The target is a DUF4325 domain-containing protein from Gammaproteobacteria.

Target sequence: MTKKVVNIDLKKLTGRVFVGRSNGQAARKHFKLDQYSPKENILVFLVPNDTISINSSFFLGLFGRDVQNIGDFKKFFNYVDISKVDERFKEQLQVAVKRSLGSSNYGL

Starting minibinder sequence: SPEDREAAYDLRENLQTIRAIMERIEYRAANVNLSEATKADYRSVVRSLMALTRKALPEIRALGHAELMRMGQDILGRLQALFARLN

Structure prediction before any mutation:
């Protein structure tokens, strides 16, 4: 069964600085991500070339629910495909997911 | 509370990100002869940073976090001065 690919492209938002969990949550609503699932979809995350910054809180506001629902680093990134994201942002996004899965409240 | 500590962590990360970008622009404005195109681009970025900072301040106030409030207010004042300098 072939999953449907959906582009989640930040160019559809205003601005070049993507920070804050509340702003990430607003972006989640804008893209209507709750209608998608890992069983039926692959979400290709796209970041414009002129983007200045994406912080961990924004990414987790946008995709944190999926991180928690999937509960696994590799399976999450199979669902949210960051392979086209510029390398300068990839490590920060991966750390954000690890922080979320590692129970960030306790810092273990 | 754990929720308050998580919110404070997020808000601090946001302010640190905003400050880093602001300081890079401050440094260039002080040390480089910027073209009019670059100044216009930086003004657009600084305007976005001001909006992000202004949005964070009520959230910080709701937490009652005095240090983060001072940090956010300092950043906002510096952004306003930077915007004026880029004109």
């Amino acid at each position: 069964m072939t999953k449907k690919v959906v582009n989640i492209d930040l160019k559809k938002l205003t601005g070049r600085v993507f920070v804050g969990r509340s702003n990430g949550q607003a972006a989640r609503k804008h893209f209507k991500l709750d209608q998608y699932s890992p069983k039926e979809n692959i979400l290709v995350f796209l970041v414009p070339n002129d983007t200045i910054s994406i912080n961990s809180s924004f990414f987790l506001g946008l995709f944190g629910r999926d991180v928690q629902n999937i509960g696994d680093f590799k399976k999450f990134f199979n669902y949210v495909d960051i392979s086209k994201v510029d390398e300068r942002f990839k490590e920060q996004l991966q750390v954000a997911v690890k922080r979320s899965l590692g129970s960030s409240n306790y810092g273990l | 509370s754990p929720e308050d500590r998580e919110a404070a962590y997020d808000l601090r990360e946001n302010l640190q990100t905003i400050r880093a970008i602001m300081e890079r622009i401050e440094y260039r404005a002080a040390n480089v002869n910027l073209s009019e195109a670059t100044k216009a681009d930086y003004r657009s970025v600084v305007r976005s940073l001001m909006a992000l900072t202004r949005k964070a301040l009520p959230e910080i106030r709701a937490l009652g976090h005095a240090e983060l409030m001072r940090m956010g207010q300092d950043i906002l004042g510096r952004l306003q001065a930077l915007f004026a300098r880029l004109n």

All structures and binding effects described here are predicted by computation, and none has been measured in the laboratory.

The first candidate changes Glu6 to Tyr in the binder's first helix, where the glutamate forms salt bridges with the target's Arg21 and Arg99. It is a poorer predicted binder than the starting design, which remains the reference. The tyrosine trades those bridges for packing against target Leu108, and its bulky, uncharged ring may be a poor fit beside the arginines.

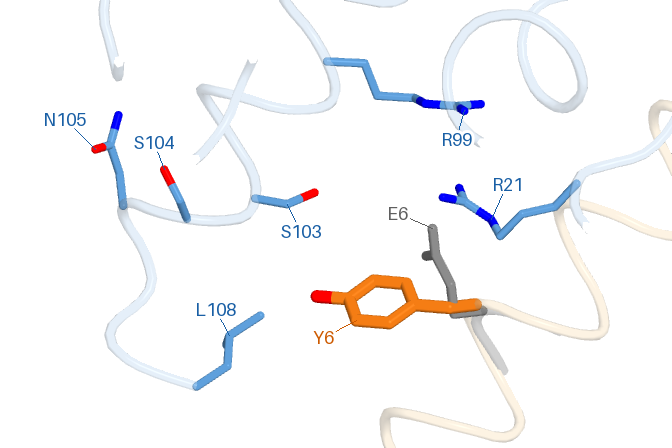
Binder Glu6 to Tyr near target Arg21, Arg99 and Leu108, with the old side chain gray, the new one orange and target residues blue. Only one of the repeated predictions is pictured each time, with dashes for its possible hydrogen bonds; the discussion ignores those that don't recur across predictions.

The next candidate changes the same bridging Glu6 to Arg. This is predicted to be neutral, and the reference stays. The arginine lies against target Arg21 despite their like charges, so losing the salt bridges is probably not enough to explain the tyrosine's result.

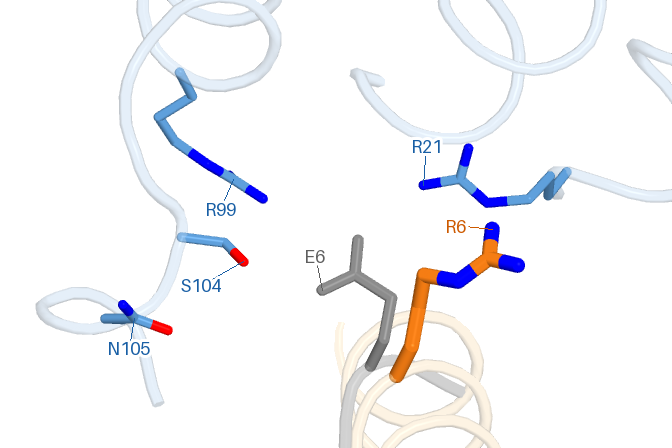
Binder Glu6 to Arg, near target Arg21 and Arg99.

Further along the first helix, a candidate changes Ile21 to Met at a hydrophobic contact with target Val17 and Ile52. The modelled interaction gets much weaker. Methionine still reaches Val17 but exchanges Ile52 for the target's polar Ser53, suggesting that compact, branched isoleucine fills this spot better than a flexible chain.

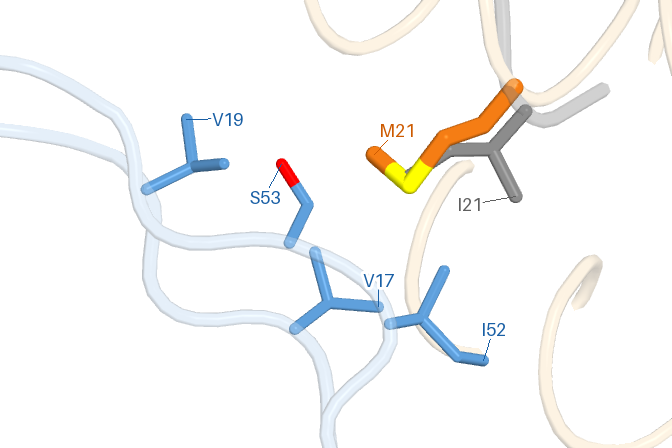
Binder Ile21 to Met, with target Val17, Ile52 and Ser53.

Glu6 to Ser, Asp10 to Tyr and Asp41 to Glu come together. Besides the bridges from Glu6, the reference has Asp10 pairing with target Arg21 and hydrogen bonding to Ser57, and Asp41, in the second helix, pairing with target Arg16. The set is predicted to be strongly deleterious. Glu41 keeps its bridge, Ser6 makes no lasting contact, and Tyr10 rests on target Ser57 and Leu60. Leaving Arg21 without an acidic partner is a plausible cause.

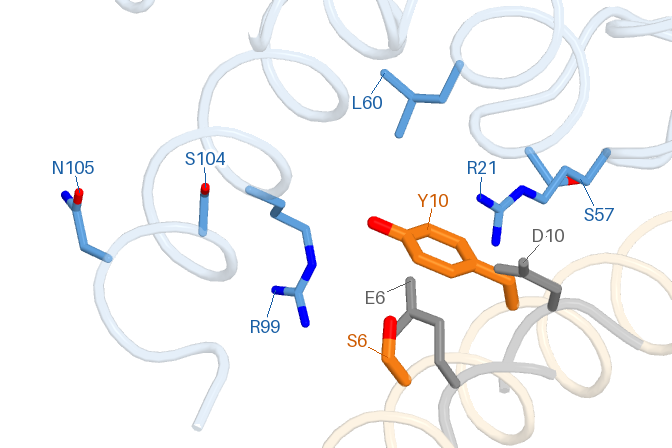
Binder Asp10 to Tyr and Glu6 to Ser, near target Arg21, Ser57, Leu60 and Arg99.

Another candidate combines Asn14 to Phe, Asp41 to Val and Lys55 to Arg. On the target, Asn14 touches Val19 and hydrogen bonds to Asn55, Asp41 pairs with Arg16, and Lys55 bonds to Asn23. The result is a much poorer predicted binder. Arg55 keeps its bond, but Phe14 only packs against target Val19 and Gly20, and Val41 merely grazes Arg16. Either lost polar interaction could be responsible.

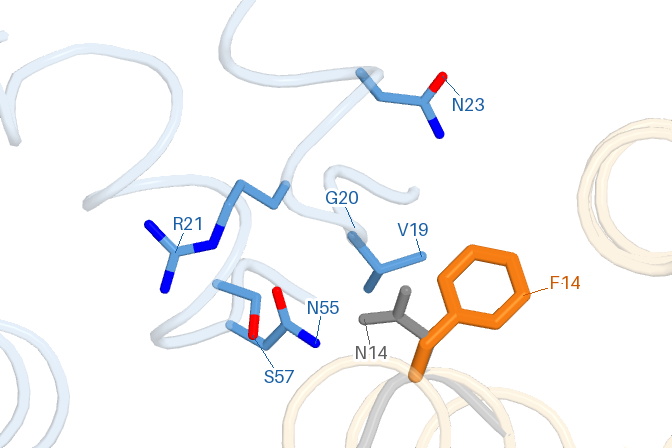
Binder Asn14 to Phe, with target Val19, Gly20 and Asn55.

Changing Asp10 to Glu lengthens the acid that meets target Arg21 and Ser57. The modelled interaction gets stronger, and this candidate becomes the reference. Glu10 gives up the hydrogen bond to Ser57 but keeps the salt bridge and now also lies against Arg21, a fit that may suit this version of the binder.

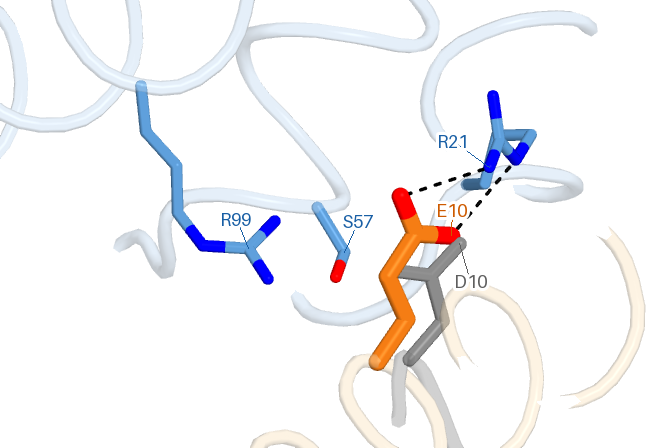
Binder Asp10 to Glu, with target Arg21 and Ser57.

Next come Pro2 to Ile, Glu10 to Asp and Glu59 to Arg. Pro2 has no regular target contact, Glu10 pairs with target Arg21, and Glu59 now only brushes target Ser22. Together they are predicted to be strongly deleterious. Asp10 keeps the bridge and regains Ser57, the other two positions make little or no contact, and binder Glu6 loses target Arg99. These shifts do not clearly explain so large a drop.

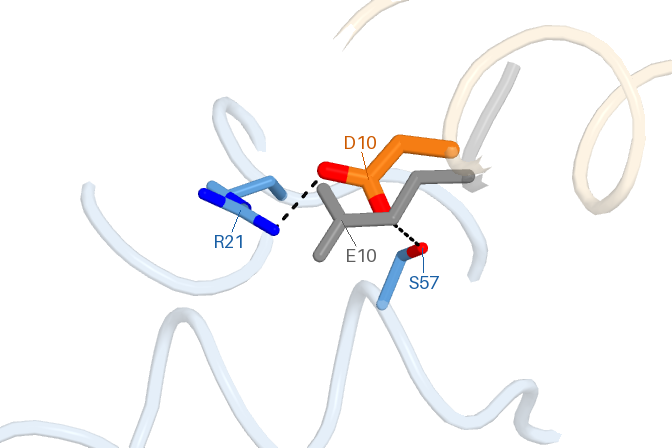
Binder Glu10 to Asp, beside target Arg21 and Ser57.

In the third helix, a candidate changes Phe83 to Leu at a position away from the interface. The modelled interaction is essentially unchanged, and the reference is kept. Leucine makes no contact with the target either.

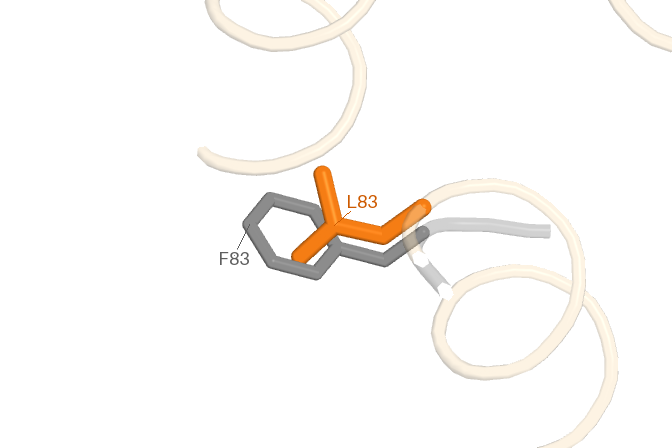
Binder Phe83 to Leu, with no target residue close enough to draw.

The following candidate carries Glu10 to Asp, Asn14 to Thr and Ser48 to Glu. Glu10 pairs with target Arg21, Asn14 touches target Val19 and bonds to Asn55 and Ser57, and Ser48 has no stable contact. It is a better predicted binder, and all three changes pass into the new reference.

Asp10 engages both Arg21 and Ser57. Thr14 keeps Val19 and Asn55 while adding packing and a backbone hydrogen bond at target Gly20. Glu48 lies along the target loop from Gly15 to Val17, bonding to the backbone of Arg16 and Val17. A carboxylate is a good acceptor for exposed backbone NH groups, so this new anchor may contribute, although no change is tested alone.

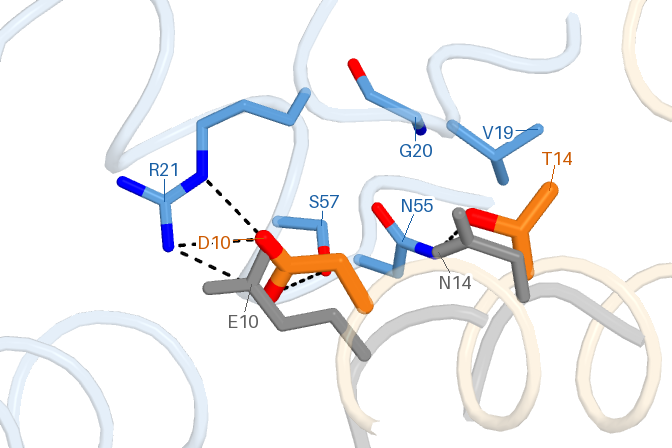
Binder Asn14 to Thr and Glu10 to Asp, with target Val19, Gly20, Arg21, Asn55 and Ser57.

Tyr9 to Phe, Asp10 to Lys and Glu59 to Lys alter residues that meet, respectively, target Arg99, Arg21 with Ser57, and Ser22. The modelled interaction gets far weaker. No reliable binding arrangement emerges, so new contacts cannot be described. Replacing two acids with lysines may bring repulsion from this arginine-rich surface.

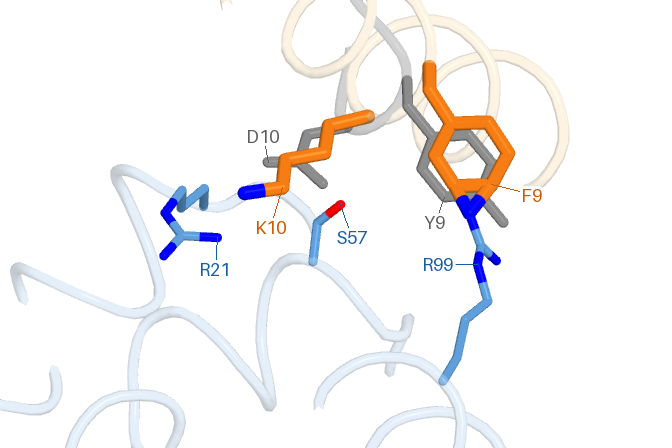
Binder Asp10 to Lys and Tyr9 to Phe, with target Arg21, Ser57 and Arg99.

Thr17 to Ile changes a binder residue that rests on target Val19. This is predicted to be deleterious. Isoleucine keeps Val19 and also reaches target Asn55, but binder Glu13 loses its backbone bond to target Ser56. The larger, nonpolar side chain may disturb the neighboring hydrogen bonds.

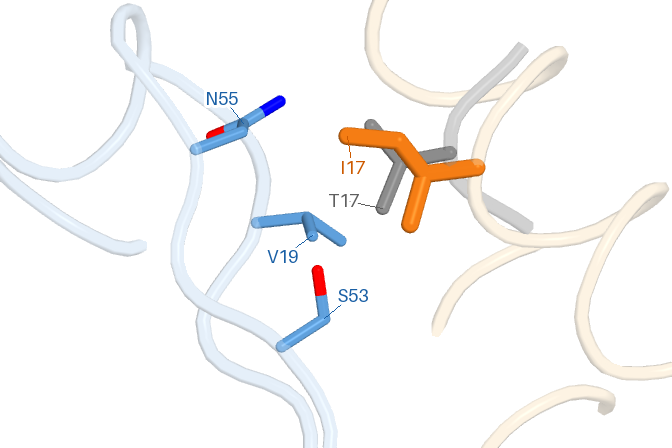
Binder Thr17 to Ile, between target Val19 and Asn55.

A further candidate has Arg5 to Glu, Tyr9 to Glu and Gly77 to Ala. Of the old residues, only Tyr9 touches the target, at Arg99. The combination is predicted to be neutral and is not carried forward. None of the new residues makes a lasting contact, so the packing on Arg99 appears dispensable.

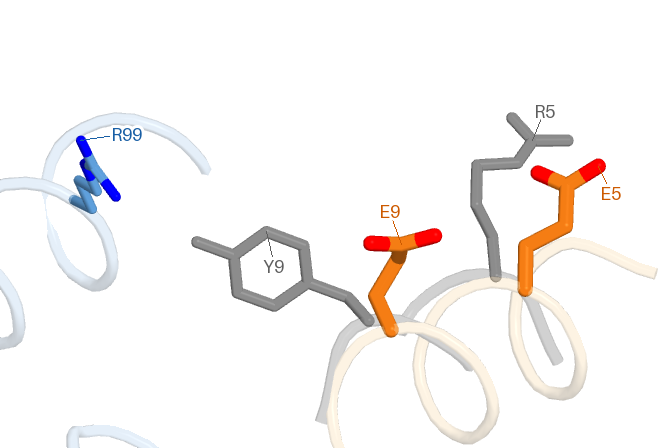
Binder Tyr9 to Glu and Arg5 to Glu, near target Arg99.

Thr14 to Tyr, Ile21 to Ser and Leu52 to Met are tried together. On the target, Thr14 bonds to Gly20 and Asn55, Ile21 covers Val17 and Ile52, and Leu52 covers Val17 and Val19. This candidate is a far poorer predicted binder. Met52 retains its partners, but Tyr14 packs without the hydrogen bonds, and Ser21 trades hydrophobic contact for a bond to target Ser53. Both losses echo earlier candidates and may contribute.

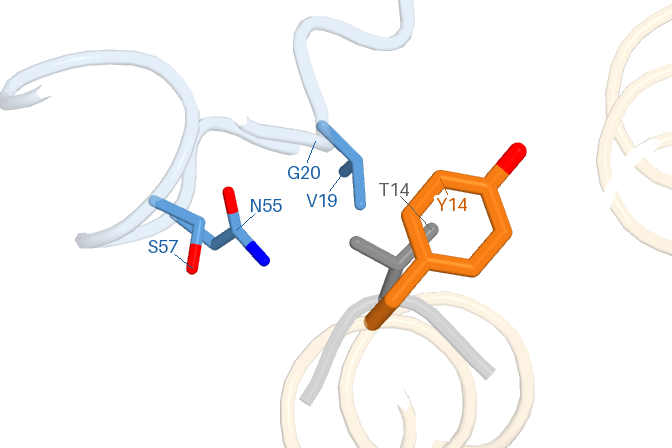
Binder Thr14 to Tyr, with target Val19, Gly20 and Asn55.

Glu6 to Arg returns in the current reference, where the glutamate bridges only to target Arg21. The modelled interaction stays about the same, and Glu6 is retained. Arginine packs against target Arg21 and Leu108 and bonds to the backbone of Gly107 and Leu108, perhaps offsetting the charge repulsion.

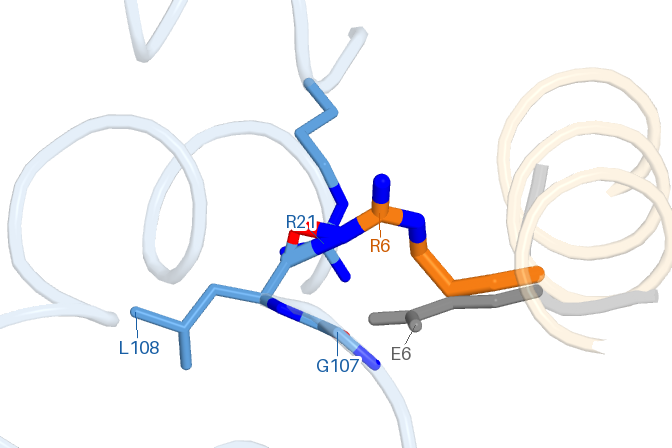
Binder Glu6 to Arg, with target Arg21, Gly107 and Leu108.

The next set is Glu13 to Asp, Asp41 to Asn and Glu48 to Pro. Glu13 touches target Asn55 and bonds to the side chains and backbone of Ser56 and Ser57, Asp41 pairs with target Arg16, and Glu48 holds the loop around it. The modelled interaction gets much weaker. Asp13 preserves much of the network, but Asn41 offers only a hydrogen bond and Pro48 lets go of the loop. Proline may also distort the second helix.

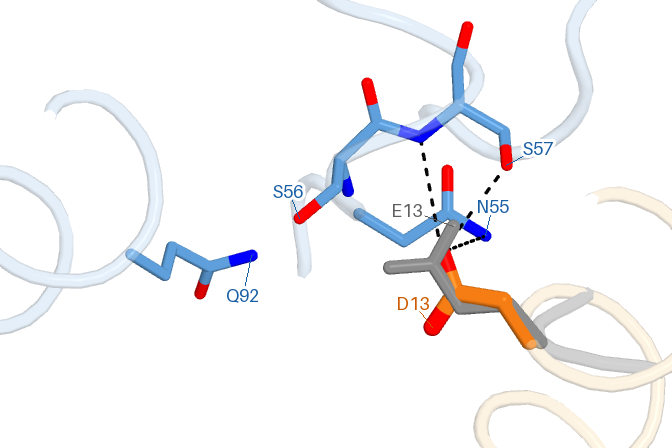
Binder Glu13 to Asp, with target Asn55, Ser56 and Ser57.

Leu52 to Phe enlarges the binder residue lying over target Val17 and Val19. The candidate is a poorer predicted binder. The ring keeps both valines and reaches target Asn23, while binder Glu48 loses its packing on Arg16 and Lys55 its bond to Ser22. The extra bulk probably nudges these neighbors out of place.

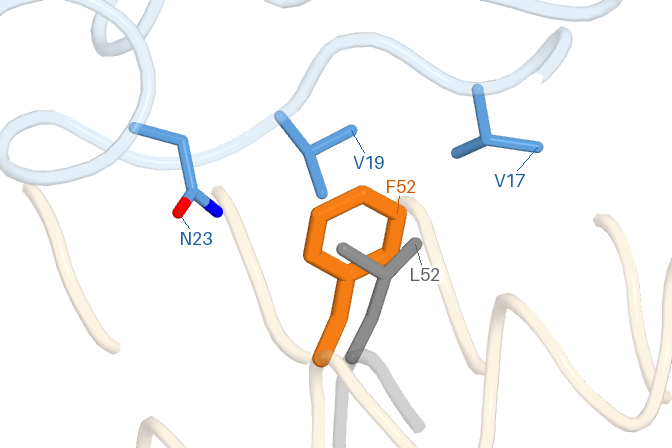
Binder Leu52 to Phe, with target Val17, Val19 and Asn23.

Glu13 to Asn, Val45 to Thr and Glu48 to Lys change the residues that meet the target's Asn55 to Ser57 stretch, its Ile52 and its Gly15 to Val17 loop. They are predicted to be strongly deleterious. Asn13 keeps much of the bonding and Thr45 still touches Ile52, but Lys48 only skims Val17. Lysine cannot accept hydrogen bonds from the backbone and may be repelled by target Arg16, which again hints that Glu48 matters.

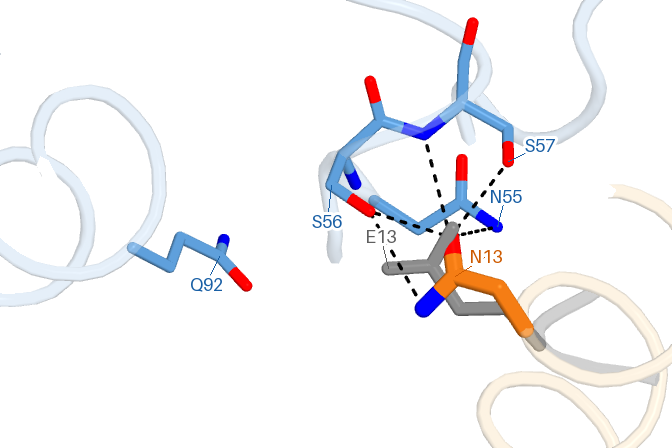
Binder Glu13 to Asn, with target Asn55, Ser56 and Ser57.

Another combination is Asp10 to Val, Glu13 to Tyr and Lys55 to Gln. The old residues bond to target Arg21 and Ser57, to Ser56 and Ser57, and to Ser22 and Asn23, respectively. The modelled interaction gets weaker. Val10 and Tyr13 merely rest on target Arg21 and Asn55, while Gln55 bonds only to Asn23. Packing seems a poor substitute for polar bonds here.

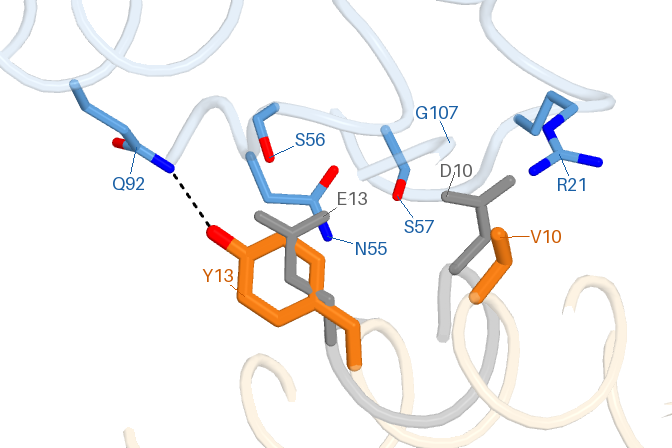
Binder Glu13 to Tyr and Asp10 to Val, with target Arg21, Asn55, Ser56 and Ser57.

In the second helix, a candidate combines Leu49 to Ile, Leu52 to Phe and Lys55 to Asn. Both leucines touch target Val17, Leu52 also meets Val19, and Lys55 bonds to Ser22 and Asn23. This is a poorer predicted binder. Ile49 keeps Val17, Phe52 again extends to Asn23, and the shorter Asn55 loses contact with the target. Phe52 is unfavorable alone and could account for the result.

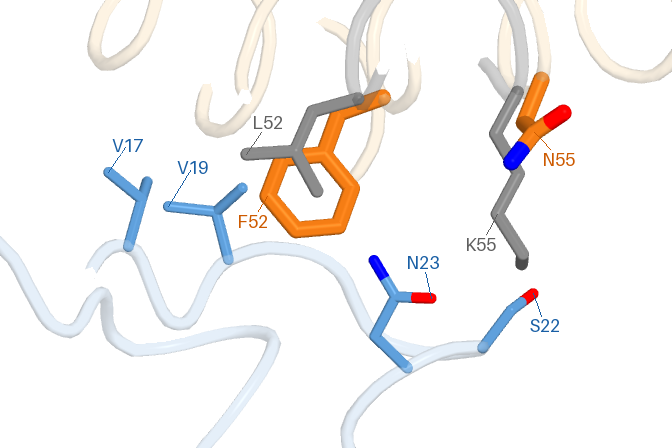
Binder Leu52 to Phe and Lys55 to Asn, near target Val17, Val19, Ser22 and Asn23.

The best design overall is the standing reference, a far better predicted binder than the start, with a confidently modelled interface. Position 10 has returned to Asp, so the net changes are Asn14 to Thr and Ser48 to Glu.

Final minibinder sequence: SPEDREAAYDLRETLQTIRAIMERIEYRAANVNLSEATKADYRSVVRELMALTRKALPEIRALGHAELMRMGQDILGRLQALFARLN

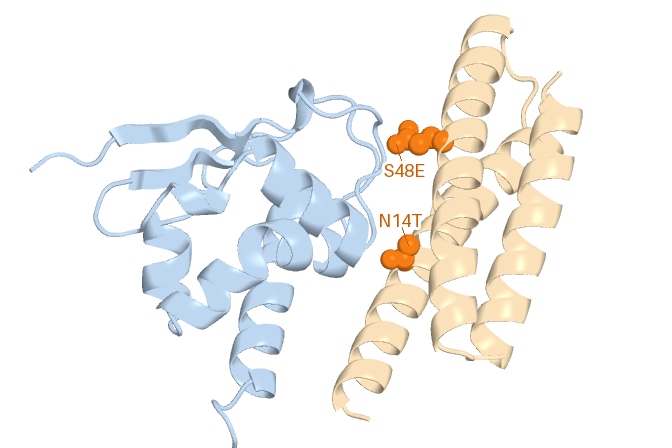
The final complex, with the target pale blue, the binder pale orange and side chains that differ from the start as orange spheres.

For this target, the predictions favor acidic and small polar residues around a closely fitted hydrophobic patch. In the binder's first helix, that means Asp or Glu at position 10 for target Arg21, Glu13 for Ser56 and Ser57, and Thr14 for Gly20 and Asn55. In the second, it means Asp41 for target Arg16, Glu48 for the adjoining backbone, and Lys55 for Ser22 and Asn23. Much of this evidence comes from combined changes, so individual contributions remain uncertain.

Over target Val17, Val19 and Ile52, the predictions favor binder Thr17, Ile21 and Leu52, supported by Val45 and Leu49. Arg at position 6, Glu at 9 and Leu at 83 appear tolerated. The single changes to avoid are Tyr at 6, Ile at 17, Met at 21 and Phe at 52. With less certainty, the predictions also disfavor aromatic rings at 10, 13 or 14, positive charge at 10, 48 or 59, and proline at 48.